# Designing a minibinder for an ATP-binding protein

Target, an ATP-binding protein: MSEKLVIRKEATLEELDSILDAVEDFGEREDWPPAVLFKAKLAIEEMGINVAKHGRVDKAPHIEITVTSDPDALTIGIEDDGRPFDPLHDAPPPDLTSPIEDRPIGGLGIHFVREMMDEMTYRHEDGKNCLALTLNRVE

Starting binder: EKFKEKYKDDDEFLEKFLYYFLDEARKEFLEALKKAEEGDVDVEELEEAFFKVVFLRRSLYKIGEESEDPEEYKKRLKELFDKF

The predicted pose of the binder on its target:
Amino acid sequence: MSEKLVIRKEATLEELDSILDAVEDFGEREDWPPAVLFKAKLAIEEMGINVAKHGRVDKAPHIEITVTSDPDALTIGIEDDGRPFDPLHDAPPPDLTSPIEDRPIGGLGIHFVREMMDEMTYRHEDGKNCLALTLNRVE
Amino acid sequence: EKFKEKYKDDDEFLEKFLYYFLDEARKEFLEALKKAEEGDVDVEELEEAFFKVVFLRRSLYKIGEESEDPEEYKKRLKELFDKF
């Protein structure tokens, strides 16, 4: 049986706290293992900060978080109306071995989210960035 | 470490070093996740690692958003750097 949480907010730090609280409550009701819960929370935090940065100049973009909880898998949808950005294609390759002074600044949060997820896909439709993240729950 | 002291007044390096700390915090979080997935579940360790990543990431975001000029930006990066 599938359960679903949908949250629509402005992409600000205060609203991101509200989103994380709701996800934690939802995960507790759905009896998520701790690792699954913390993976979901950090993925939403990292991607939420990226969305907030897109609208920082004039106004925060809007963000919609959709969490679908099945016994077999967890799916997180993250949609925003900010400028187009494909984290799977546009992010630089990670460089964790070069001297610090030679590394690009930022951009590695997406890499860590990608490592935590079992699947991660992106599309841009109807003026929205649509990111889909999957965590398998099968033993 | 001695590397940290050598560069602590260089604006560009302070920023890069803080992002290095953030990436190290992310690695620590992944390590805690792996232990939990292997059955060694320590919720306090997961929570502490999560908070460290969130604190660093949001501090850097706020400094970038709120600083009005390069001098304030440098000062706030230095203040954050000195916590580590």

All structures and binding effects here come from computation, not measurement.

## Arginine 26 to lysine, alanine 36 to glutamate, leucine 46 to methionine

Q: How does a binder with these mutations compare with the start?

A: It shows a large predicted loss, so the start remains the working design. Lys26 keeps the salt bridge to target Glu46, and Glu36 meets target Ala35. Met46 shifts from target Pro34 to Ala35, and binder Val41 loses that proline too. Preserving charge and hydrophobicity may not preserve fit.

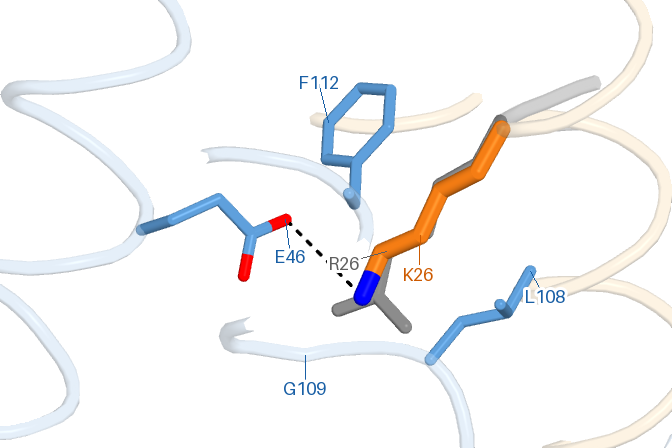
Arginine 26 (gray) to lysine (orange), with target Glu46, Leu108 and Phe112 (blue). The close-ups each come from a single predicted structure, whose polar contacts are dashed; some don't hold up in repeat predictions, and the text doesn't count them.

## Phenylalanine 50 to tyrosine, valine 53 to methionine, glycine 64 to histidine

Q: What do larger side chains on the binder's third helix do?

A: They bring a predicted loss. Tyr50 still lies against target Phe38, Lys41 and Leu42, Met53 additionally reaches target Phe112, and His64 finds no steady partner. Binder Glu37 loses its salt bridge to target Lys39, which may contribute.

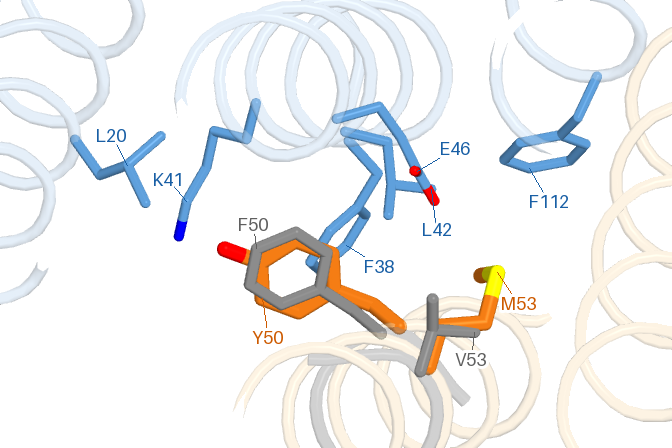
Phenylalanine 50 to tyrosine and valine 53 to methionine, with target Phe38, Lys41, Leu42 and Phe112.

## Phenylalanine 3 to lysine, tyrosine 20 to methionine, leucine 30 to methionine

Q: How do these flexible side chains fare?

A: They give a predicted gain, and this becomes the working design. Lys3 gives up target Ile100, while Met20 retains it. Met30 keeps target Phe112 and Met116 and adds Glu115. Unbranched methionine may follow that surface better, though no single mutation can take the credit.

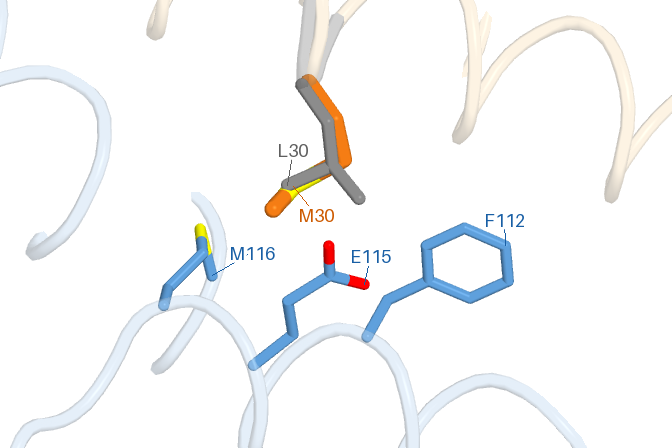
Leucine 30 to methionine, with target Phe112, Glu115 and Met116.

## Glutamate 15 to glutamine, valine 41 to alanine, aspartate 69 to glutamate

Q: What follows from these conservative mutations?

A: A loss is predicted. Gln15 only grazes target Ile105, where glutamate rested, and the shorter Ala41 lets go of target Pro34. Position 69 stays off the interface, so the other two positions' nonpolar contacts may matter.

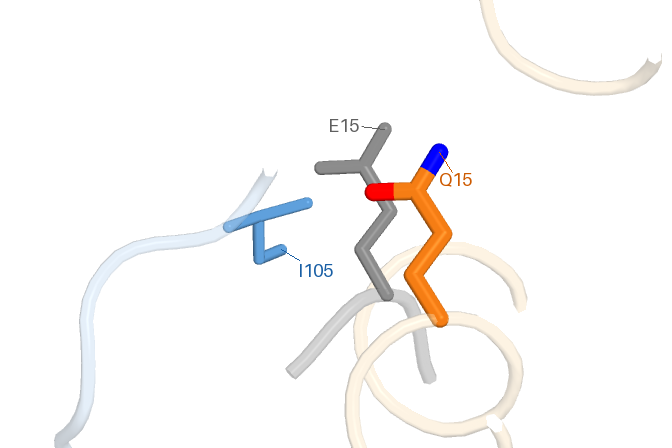
Glutamate 15 to glutamine, with target Ile105.

## Arginine 26 to isoleucine, methionine 30 to tyrosine, leucine 46 to threonine

Q: How does the working design respond to this set?

A: The predicted loss is large. Uncharged Ile26 cannot form a salt bridge with target Glu46, although binder Arg57 picks one up. The smaller Thr46 keeps target Phe38 but loses Pro34. Tyr30 retains methionine's partners, making the other mutations likelier causes.

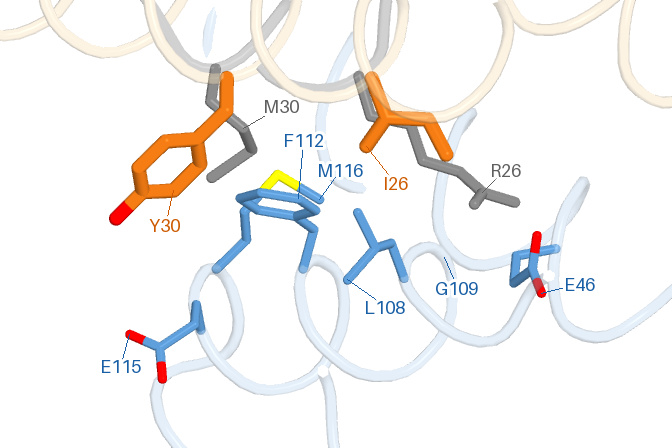
Methionine 30 to tyrosine and arginine 26 to isoleucine, with target Glu46, Phe112 and Met116.

## Phenylalanine 13 to tyrosine, leucine 46 to phenylalanine, glutamate 47 to phenylalanine

Q: What comes of these aromatic replacements?

A: The result is a predicted loss. Tyr13 reaches target Glu101, and both new phenylalanines touch target Phe38, as their predecessors did. Phe46 trades target Pro34 for Ala35, suggesting that a ring fits here less well than leucine.

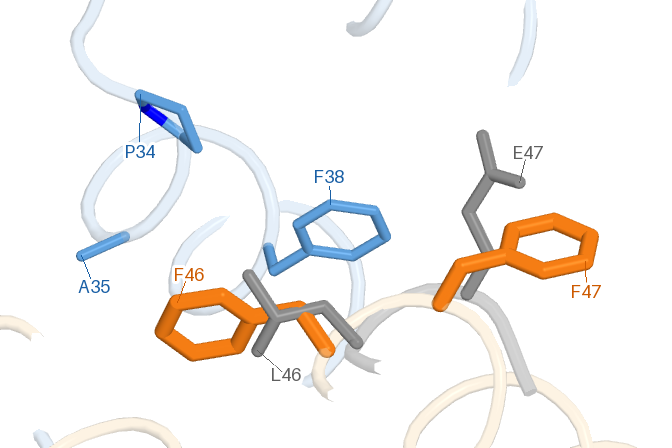
Leucine 46 and glutamate 47 to phenylalanine, with target Pro34, Ala35 and Phe38.

## Alanine 36 to valine, leucine 46 to phenylalanine, tyrosine 61 to alanine

Q: What if two side chains grow and another shrinks?

A: A large predicted loss follows. Without its ring, position 61 keeps target Leu13 and Ile49 but loses Ala52 and Lys53. Phe46 retains target Pro34 this time, yet binder Val41 and Val43 lose it, and Val36 has no steady partner. Both ends of the third helix may be less well seated.

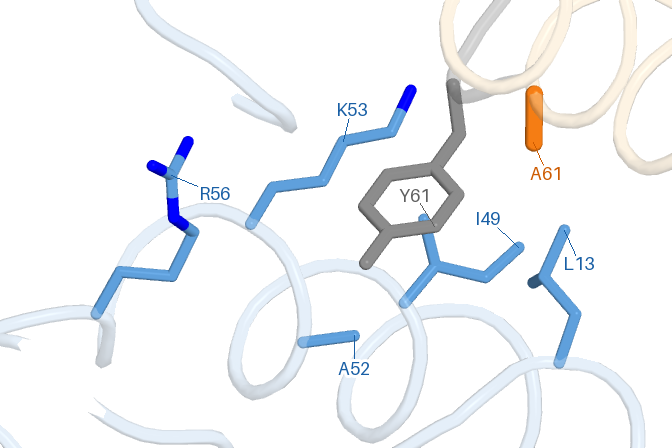
Tyrosine 61 to alanine, with target Leu13, Ile49, Ala52 and Lys53.

## Phenylalanine 17 to methionine, arginine 26 to glutamate, leucine 33 to tyrosine

Q: How do these second-helix mutations play out?

A: They produce a large predicted loss, and the binder shifts. Glu26 loses the salt bridge to target Glu46, whose like charge may repel it. Met17 leaves target Ile100, Tyr33 swaps target Ala35 for Phe112, and binder Lys16 loses its hydrogen bond to the backbone of target Glu101.

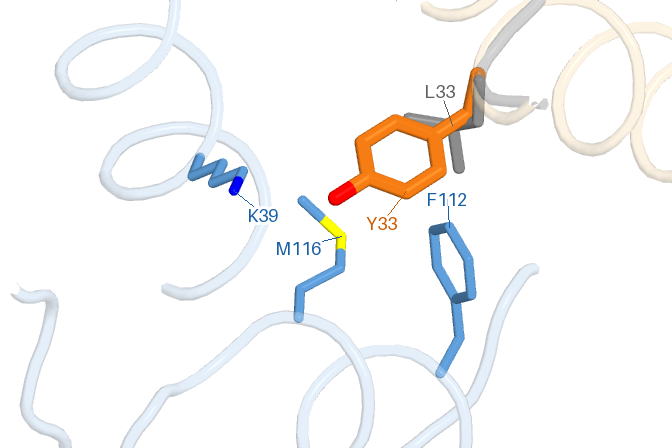
Leucine 33 to tyrosine, with target Lys39, Phe112 and Met116 and the old binder overlaid on the new pose.

## Phenylalanine 13 to tyrosine, leucine 33 to tyrosine, leucine 46 to tryptophan

Q: What happens with large rings at these positions?

A: Predicted binding takes a large loss. Tyr13 reaches target Glu101. Tyr33 hydrogen-bonds to target Lys39 but leaves Met116, and binder Glu37 loses its salt bridge to that lysine. Trp46 and binder Val41 lose target Pro34. The bulk may disrupt more than it adds.

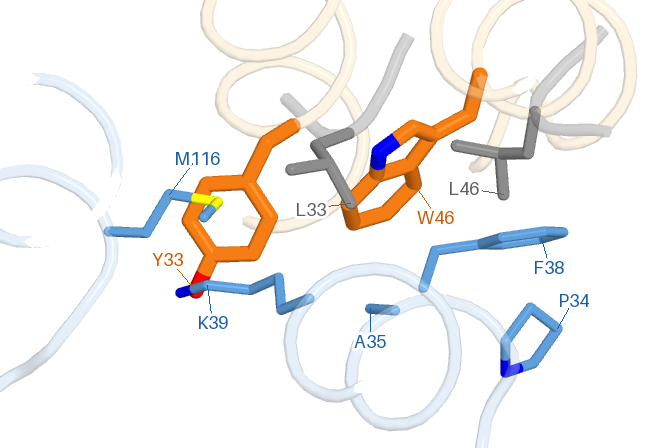
Leucine 33 to tyrosine and leucine 46 to tryptophan, with target Pro34, Phe38 and Lys39.

## Aspartate 23 to glutamine, leucine 33 to lysine, leucine 46 to isoleucine

Q: Where does this combination leave the binder?

A: It suffers a large predicted loss. The binder cannot be placed reliably, so its new contacts are unknown. Leu33 lay against target Ala35, Lys39 and Met116, and a lysine there might repel its positive neighbor.

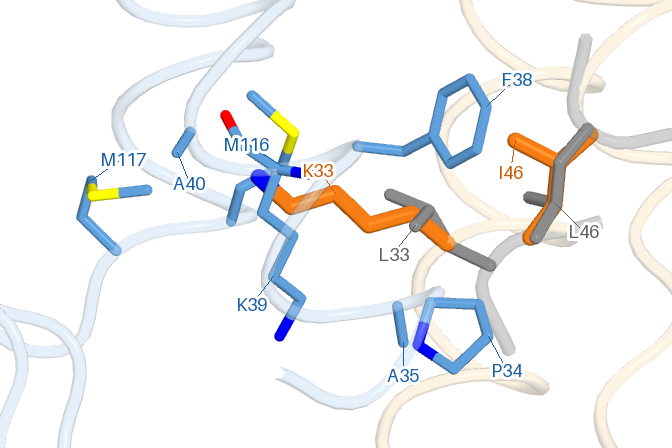
Leucine 33 to lysine and leucine 46 to isoleucine, overlaid on the earlier pose, with target Pro34, Phe38, Lys39 and Met116.

## Glutamate 1 to glutamine, lysine 6 to arginine, leucine 33 to valine

Q: What effect do these mutations have together?

A: A gain is predicted, making this the working design. Positions 1 and 6 stay off the target. Val33 keeps target Lys39 but releases Ala35 and Met116, while binder Phe29 gains target Lys39 and Met116. The smaller valine may let that ring settle in, though it is not tested alone.

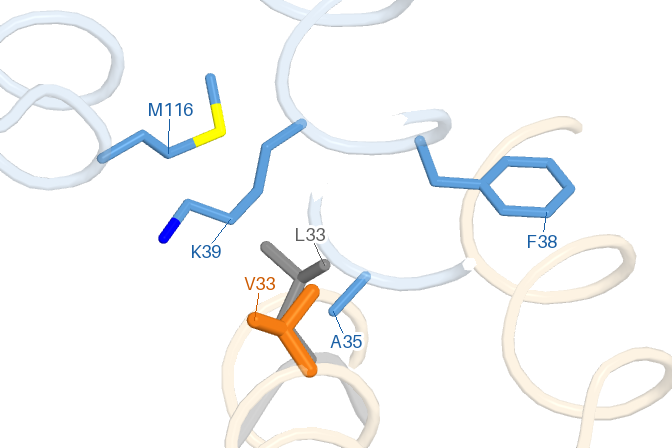
Leucine 33 to valine, with target Ala35, Lys39 and Met116.

## Phenylalanine 13 to tyrosine, phenylalanine 50 to glutamate, arginine 58 to asparagine

Q: How do these polar replacements compare?

A: They lead to a predicted loss. Tyr13 leaves target Glu101. Glu50 forms a salt bridge with target Lys41 but gives up Leu42, and short, neutral Asn58 loses the bridges to target Asp17 and Glu45. The new charge pair apparently cannot compensate.

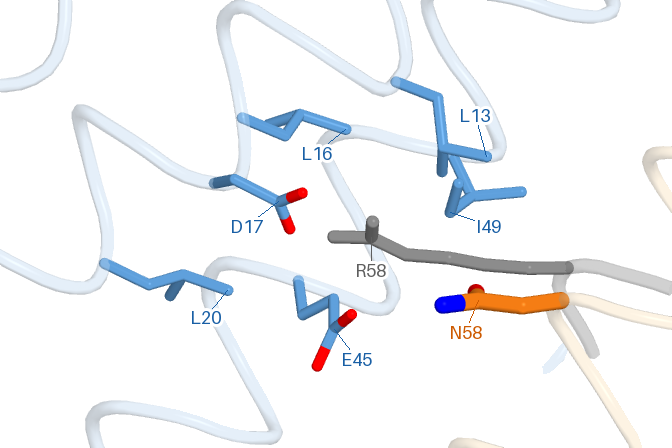
Arginine 58 to asparagine, with target Leu13, Asp17 and Glu45.

## Glutamate 12 to asparagine, methionine 20 to tyrosine, valine 54 to alanine

Q: What if tyrosine returns while two side chains shorten?

A: Predicted binding is about unchanged, and the working design stays. Asn12 loses target Ile105, but Tyr20 still meets target Ile100 and Ala54 target Glu45. These positions seem to tolerate some variation.

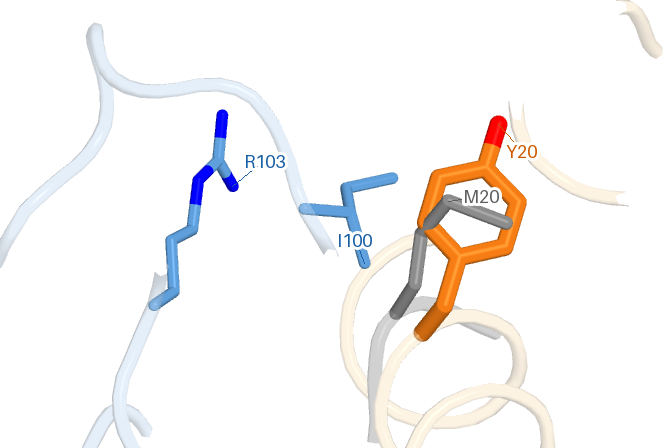
Methionine 20 to tyrosine, with target Ile100 and Arg103.

## Phenylalanine 13 to leucine, glutamate 47 to lysine, glycine 64 to glutamate

Q: What comes of removing a ring and rearranging charges?

A: The prediction stays roughly level, and the mutations are not kept. Leu13 and Lys47 preserve contacts with target Glu101 and Phe38, respectively. Glu64 gains a salt bridge to target Lys53, perhaps offset by binder Arg57 losing its bridge to target Glu46.

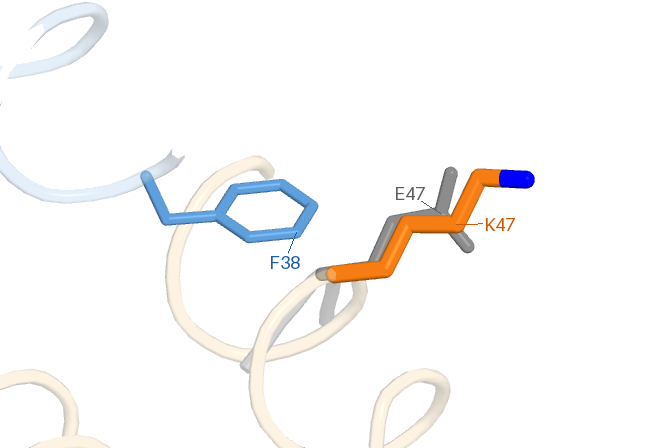
Glutamate 47 to lysine, with target Phe38.

## Phenylalanine 13 to leucine, glutamate 47 to lysine, glutamate 65 to methionine

Q: How do two of those mutations fare with a different companion?

A: This design shows a large predicted loss. Leu13 leaves target Glu101, and Lys47 leaves target Phe38 and only brushes Phe112. Position 65 has no steady partner before or after, so its contacts do not explain the difference.

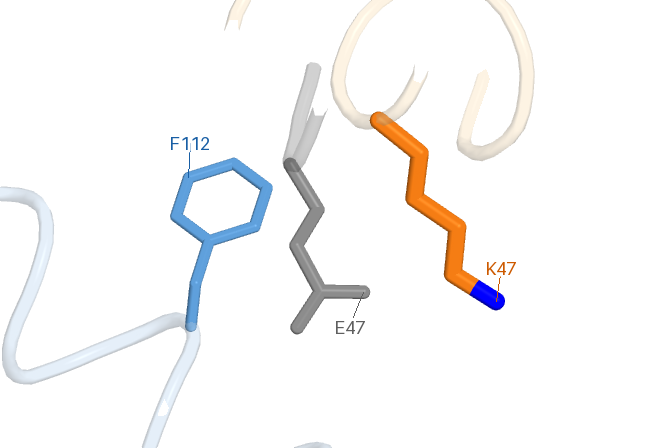
Glutamate 47 to lysine, with target Phe112 and the old binder overlaid on the new pose.

## Lysine 16 to histidine, valine 54 to asparagine, tyrosine 61 to isoleucine

Q: What do these mutations across two helices do?

A: They yield a predicted loss. His16 loses all of lysine's contacts, including hydrogen bonds to the backbone of target Glu101 and Arg103, perhaps for lack of reach and charge. Asn54 gains a hydrogen bond to target Glu45, but Ile61 loses target Leu13 and Ala52.

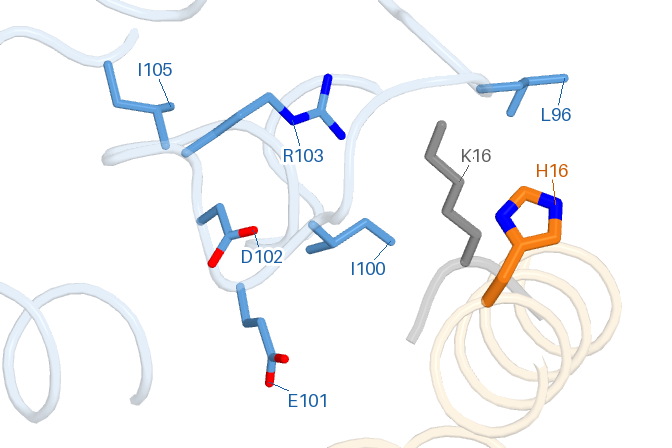
Lysine 16 to histidine, with target Ile100, Glu101, Arg103 and Ile105.

## The final design and what the target wants

The best design, with a predicted gain over the start, is: QKKKERYKDDDEFLEKFLYMFLDEARKEFMEAVKKAEEGDVDVEELEEAFFKVVFLRRSLYKIGEESEDPEEYKKRLKELFDKF

It carries glutamate 1 to glutamine, phenylalanine 3 to lysine, lysine 6 to arginine, tyrosine 20 to methionine, leucine 30 to methionine and leucine 33 to valine.

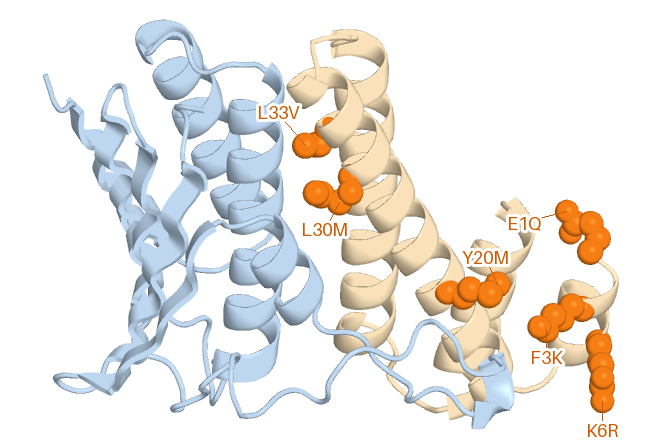
The final complex, with the target pale blue, the binder pale orange and mutated side chains as orange spheres.

Because the mutations come in groups, preferences at single positions are inferences. The predictions favor a closely fitted hydrophobic center: binder Phe29 and Phe50 against target Phe38 and Leu42, Met30 against target Phe112 and Met116, and Val41 and Leu46 over target Pro34. Position 33 appears to suit a small nonpolar side chain, and position 61 a ring spanning target Leu13 and Lys53.

Around that center, the predictions favor long, positive side chains: Lys16 for the backbone of target Glu101 and Arg103, Arg26 for target Glu46, and Arg58 for target Asp17 and Glu45. Acidic Glu37 complements target Lys39.

They argue against tyrosine or lysine at binder position 33, a more polar residue at 50 and a smaller one at 61. Every design that replaces Arg26 or Leu46, even conservatively, shows a predicted loss.